Interviewer: What is the starting design, and how does it sit on its target, a pyridoxamine 5'-phosphate oxidase N-terminal domain-containing protein from unclassified Chloroflexota?

Target: MSDAEKREEFLKQGNVAVLATVDTKGRAHAAPIWYLYEGGQFIMATGRGSQKHKNVEAHPDVTLVVDDRTVPYYAVMARGRVEIGPRLTEEERTRMAVRYLGEELGRTYIARTQGENSVSIRLRPRKIIEYSGRAGRREGG

Starting nanobody: QVQLQESGGGLVQAGGSLRLSCAVSGITASSAIMYWYRQAPGKQRELVAIIFSNGITYYADSAKGRFTISRDNTKNTVYLQMDNLKPEDTAVYYCNAIYDFSDYWGQGTQVTVSS

Co-folded model of the target and the binder:
Amino acid sequence: MSDAEKREEFLKQGNVAVLATVDTKGRAHAAPIWYLYEGGQFIMATGRGSQKHKNVEAHPDVTLVVDDRTVPYYAVMARGRVEIGPRLTEEERTRMAVRYLGEELGRTYIARTQGENSVSIRLRPRKIIEYSGRAGRREGG
Amino acid sequence: QVQLQESGGGLVQAGGSLRLSCAVSGITASSAIMYWYRQAPGKQRELVAIIFSNGITYYADSAKGRFTISRDNTKNTVYLQMDNLKPEDTAVYYCNAIYDFSDYWGQGTQVTVSS
């Protein structure tokens, strides 16, 4: 499997990501966030007026980190400018909830929530940086 | 910012009761969906109970009739009342919150039920 294919498979697993942003005073902010990875784009959401929302509205250049903290560690750092848009569609909300919670609990989550007070945050990375533990190993070993 | 801290675990005799607490900071507990999970040694983490933001509750089959999840909004705390405890309830119990399109976990509290 090529390095690009391995990265794509990893991003589709849906580990909880960390969104790194800058607040209005120029301070670093990092918070966990669910995402969908589709068509080379990270699709996320946050509550209207949340700290994540305020930060990306003021400073849309972000880094999204998706990592696996088990040996031999692997991480993808996606950097770029986000676009803020309308709340996720019901289809997008459902796919996200099912990915992170599984089918039963994901559908229970969707049945009990509406998501109306949210915005989407969409990142098409300008740059992707990968980290592998013990750098340089490319095959099993 | 968001922190969940469990307490109230310990050693209890079979047939006894414990009340677990999950102190929530950084968010209002009633604005999240709050969960209790447990994980016994060598087993997968399993759902025990859910309390939704509107107060509706859900219980796994293993917990029905014996366990009660509740929330005290004035203390920003979620509880799990566990009655008629059995040795198979021995596990680390975790508080979990879904808030702002992500999930948060406490570090867990040990419950040990002796026969």

Designer: The structures and binding effects are all computed, with nothing measured experimentally. Numbering runs sequentially along each chain, without an antibody scheme.

The nanobody's CDR3 loop lies against target P32 to W34 and A45 to G47, and reaches target K52. Binder I33 in CDR1, L47 in the framework, and F52 and Y58 in CDR2 meet a helical stretch of the target from E104 to R112. This design is our first reference, meaning the best so far, from which each mutant is made and against which it is judged.

Interviewer: What does Y58→K do in CDR2?

Designer: Predicted affinity falls sharply. The tyrosine hydrogen-bonds to target E104, and although lysine could in principle pair with that acid, the mutant has no reliable pose. A flexible chain may be a poor replacement for the rigid ring.

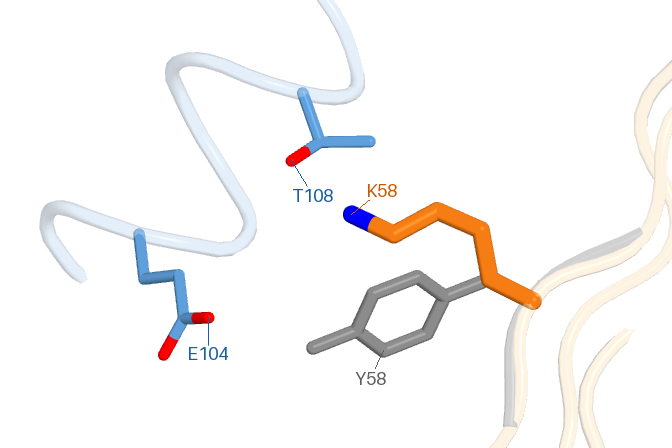
Y58→K overlaid on the reference pose near target E104 and T108, with the old side chain gray, the new one orange and target residues blue. In every panel, a dashed line is a polar contact in that particular model; the text follows the consensus of the predictions, so the two can differ.

Interviewer: And F101→L, in CDR3?

Designer: It brings a large fall in predicted affinity. Binder F101 rests against target A45, T46 and S118, while its backbone hydrogen-bonds to that of target W34. With leucine, no convincing placement emerges, perhaps because it fills that space less well.

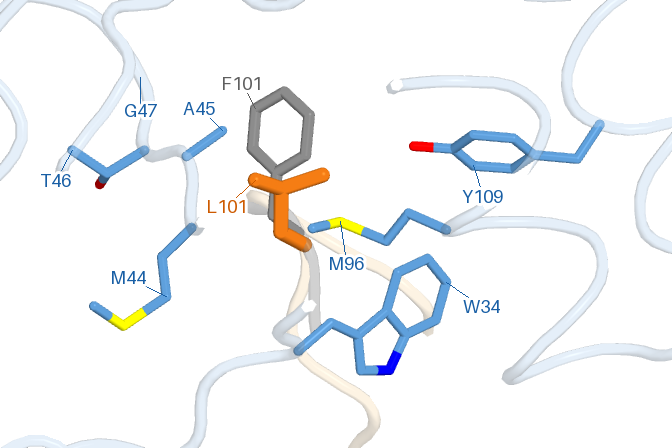
F101→L overlaid on the reference pose, among target W34, A45, T46 and M96.

Interviewer: What about I56→D in CDR2?

Designer: Predicted affinity rises greatly, and this mutant becomes the reference. Isoleucine only grazes target R112, whereas aspartate forms a salt bridge with it. Giving that positive charge a partner probably explains the gain.

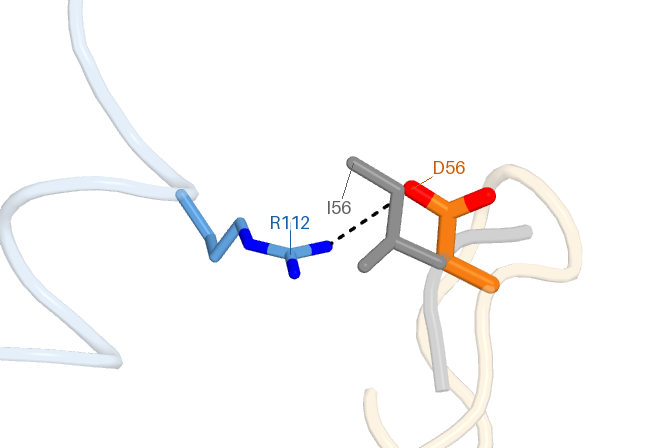
I56→D beside target R112.

Interviewer: How do D56→K and F101→V fare together?

Designer: Predicted affinity drops steeply, and the pose is uncertain. Lysine would face target R112 with a like charge, and valine is much smaller than the ring lying on target A45 and T46. Either substitution could be responsible.

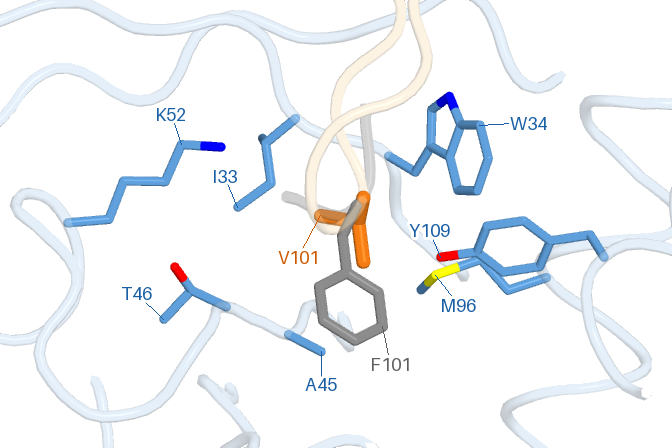
F101→V overlaid on the reference pose, near target W34, A45 and T46.

Interviewer: And F52→Q with D56→Y?

Designer: This pair lowers predicted affinity a great deal, leaving no dependable pose. Binder F52 normally lies against target T108 and R112. Glutamine gives up that flat surface, and tyrosine lacks the charge for the salt bridge, but their effects cannot be separated.

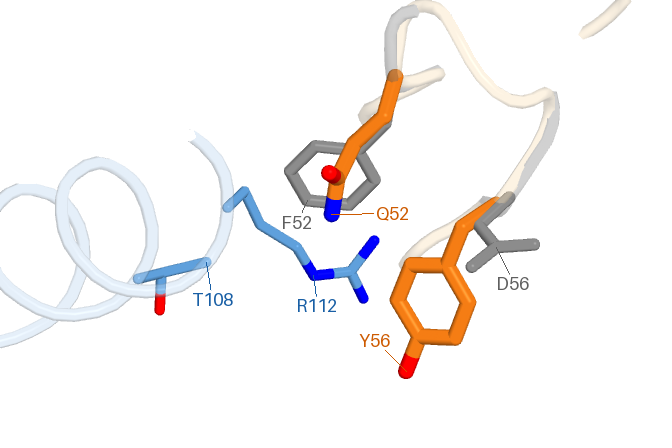
F52→Q and D56→Y overlaid on the reference pose, beside target T108 and R112.

Interviewer: What happens with F52→W alone?

Designer: Predicted affinity holds about level, so F52 stays. Tryptophan covers the same target residues, T108 and R112, which suggests that either aromatic face serves.

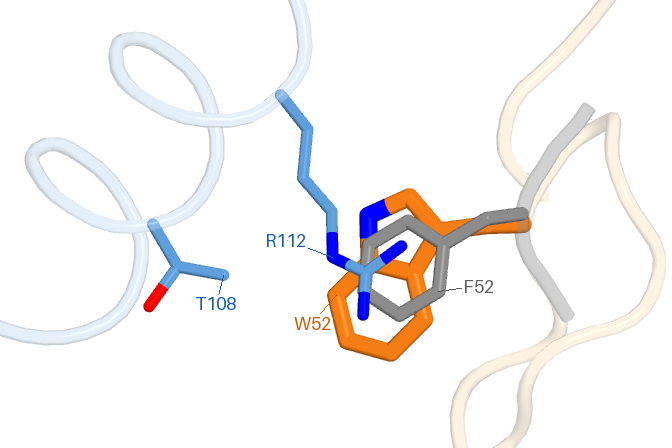
F52→W with target T108 and R112.

Interviewer: And F101→Y?

Designer: There is little change in predicted affinity, and the reference keeps F101. Tyrosine preserves the backbone bond to target W34 and the packing against A45 and S118. It trades contact with target T46 for M96 and adds a hydrogen bond to S118, whose benefit may be offset by stripping water from the hydroxyl.

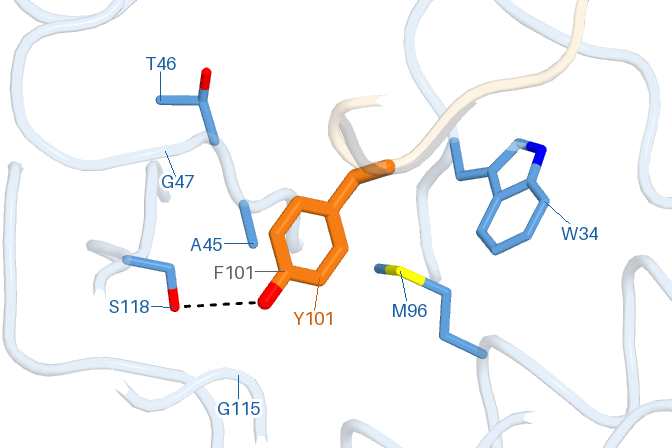
F101→Y among target W34, A45, T46, M96 and S118.

Interviewer: What does I98→F do in CDR3?

Designer: Predicted affinity falls a long way. The isoleucine nestles among target W34, L101 and Y109, and the mutant cannot be placed with confidence. Phenylalanine is also hydrophobic, so its size or shape is the likely difficulty.

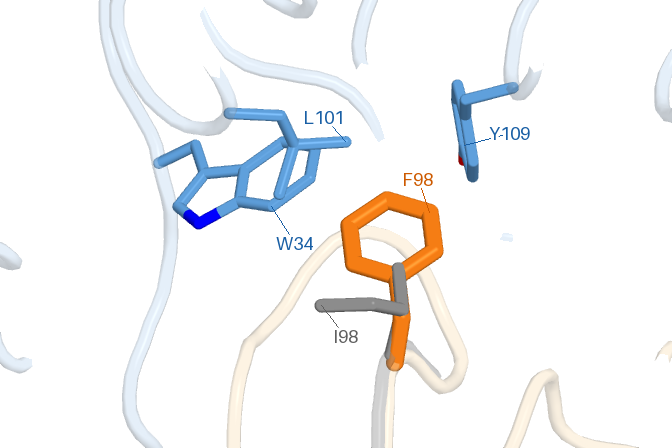
I98→F overlaid on the reference pose, among target W34, L101 and Y109.

Interviewer: How about S102→A with D103→T, in the same loop?

Designer: Predicted affinity rises, and both substitutions enter the reference. Alanine still touches target P32, though it loses serine's packing on target I33 and the hydrogen bond to that residue's backbone. Threonine hydrogen-bonds to target W34, as aspartate does. These contacts don't explain the gain, and neither substitution can be credited alone.

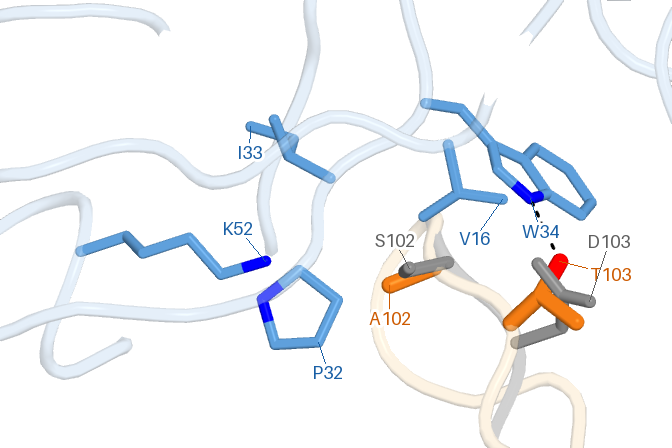
S102→A and D103→T near target P32, I33 and W34.

Interviewer: What follows from A102→L?

Designer: A large drop in predicted affinity, with no trustworthy pose. Alanine and serine both fit against target P32, so leucine probably needs more room than this spot offers.

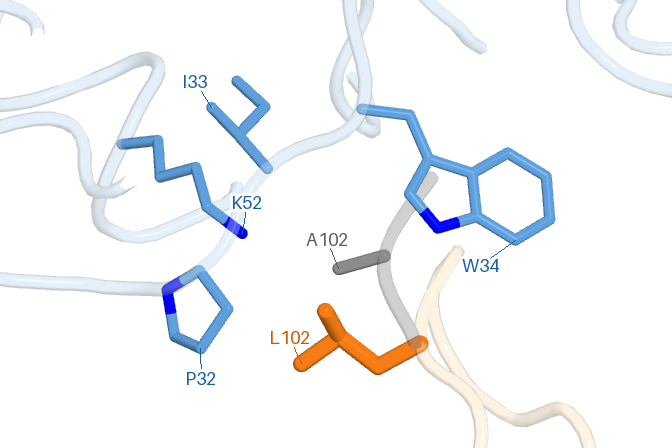
A102→L near target P32, I33, W34 and K52.

Interviewer: And D100→Y, also in CDR3?

Designer: Predicted affinity falls heavily. Binder D100 lies against target T46, hydrogen-bonds to it and to the G47 backbone, and holds target K52 through a salt bridge and a backbone hydrogen bond. The mutant has no clear pose; a bulky, neutral ring presumably cannot reproduce that compact polar network.

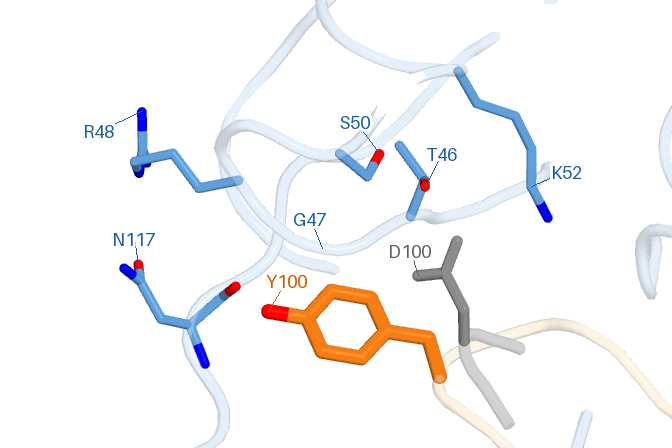
D100→Y overlaid on the reference pose, near target T46, G47 and K52.

Interviewer: What does T103→W do?

Designer: It sends predicted affinity far down. Tryptophan packs against target W34 and L101 but gives up the hydrogen bond to W34. Elsewhere, binder Y35 and I50 gain contact with target L105, and binder L47 with target E104, while binder F52 leaves target T108. The large ring seems to shift the nanobody into a poorer fit despite the new contacts.

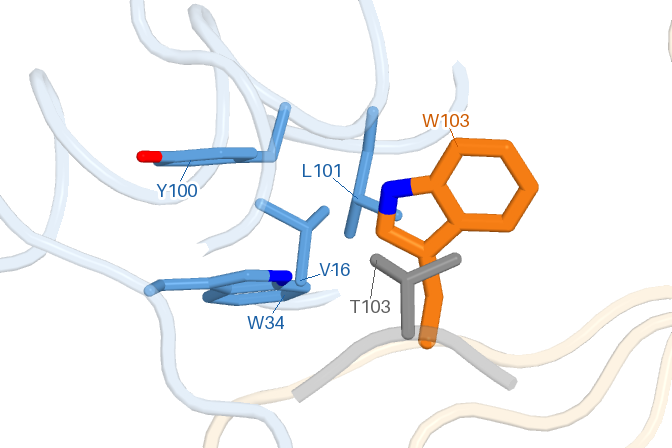
T103→W among target V16, W34, Y100 and L101.

Interviewer: And S53→R, in CDR2?

Designer: Predicted affinity goes up, making this the reference. Serine has no stable contact with the target, while arginine hydrogen-bonds to the backbone of target R112. Its length probably lets it reach that backbone while keeping the positive charges apart.

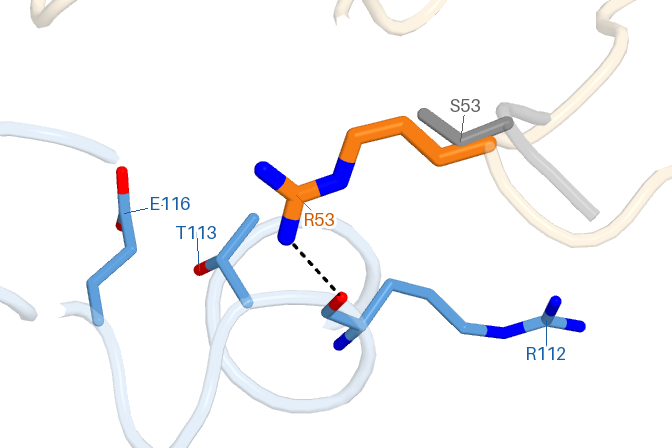
S53→R near target R112, T113 and E116.

Interviewer: What about F101→S with A102→L?

Designer: The fall in predicted affinity is large, and the pose is unresolved. Serine removes a ring that now touches target E116 as well as A45, T46 and S118. Leucine may crowd target P32, and since it is already harmful alone, serine's share is unknown.

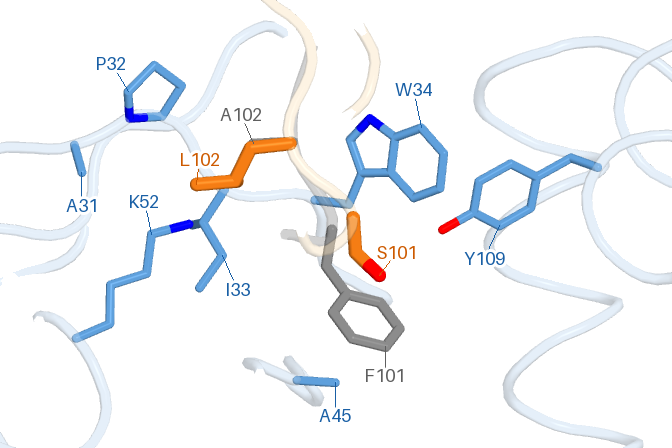
F101→S and A102→L overlaid on the reference pose, near target P32, W34 and A45.

Interviewer: And I98→L with F101→L?

Designer: Predicted affinity declines steeply. Binder L98 keeps the contacts with target W34, L101 and Y109. Leucine at binder position 101 retains the backbone bond to target W34 and the packing on A45 and T46, but exchanges target E116 and S118 for Y109. Binder T103 now touches target W34 without its hydrogen bond, and binder Y58 gains one to target E104. The earlier F101→L result makes the missing ring a plausible cause, but leaves the effect of I98→L open.

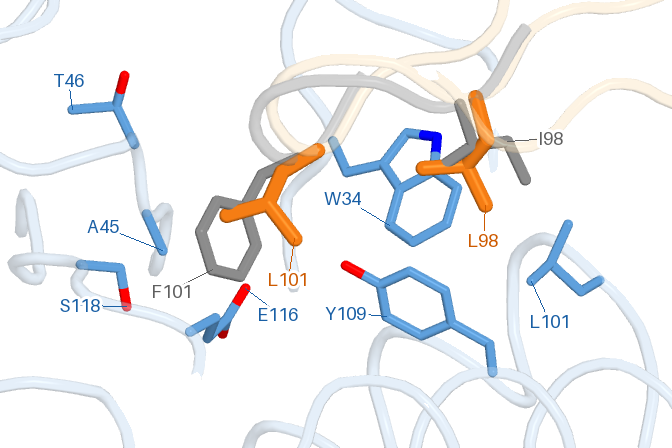
I98→L and F101→L among target W34, A45, T46, L101 and Y109.

Interviewer: Which design is best overall?

Designer: The one carrying S53→R, I56→D, S102→A and D103→T. Its predicted affinity is far above the starting design's, and its interface is modelled with confidence.

Final nanobody: QVQLQESGGGLVQAGGSLRLSCAVSGITASSAIMYWYRQAPGKQRELVAIIFRNGDTYYADSAKGRFTISRDNTKNTVYLQMDNLKPEDTAVYYCNAIYDFATYWGQGTQVTVSS

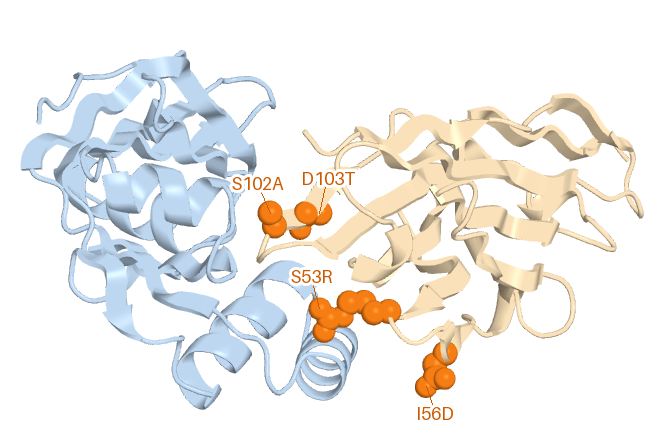
The whole final complex, with the target pale blue, the binder pale orange and the side chains that differ from the start as orange spheres.

Interviewer: So what does this target want from a binder?

Designer: In CDR3, the predictions favor isoleucine at 98 against target W34, L101 and Y109, aspartate at 100 for target T46, G47 and K52, and phenylalanine or tyrosine at 101. They also favor a small residue at 102 and a compact hydrogen-bonding one at 103, with alanine and threonine the best pair tried.

In CDR2, they favor surrounding target R112 with an aromatic ring at 52, arginine at 53 for its backbone and aspartate at 56 for its charge. Tyrosine is preferred to lysine at 58, although its bond to target E104 is absent from the final model.

They argue against extra bulk at binder positions 98, 100, 102 and 103, and against losing the ring at 101. Giving up the acid at 56 also looks costly.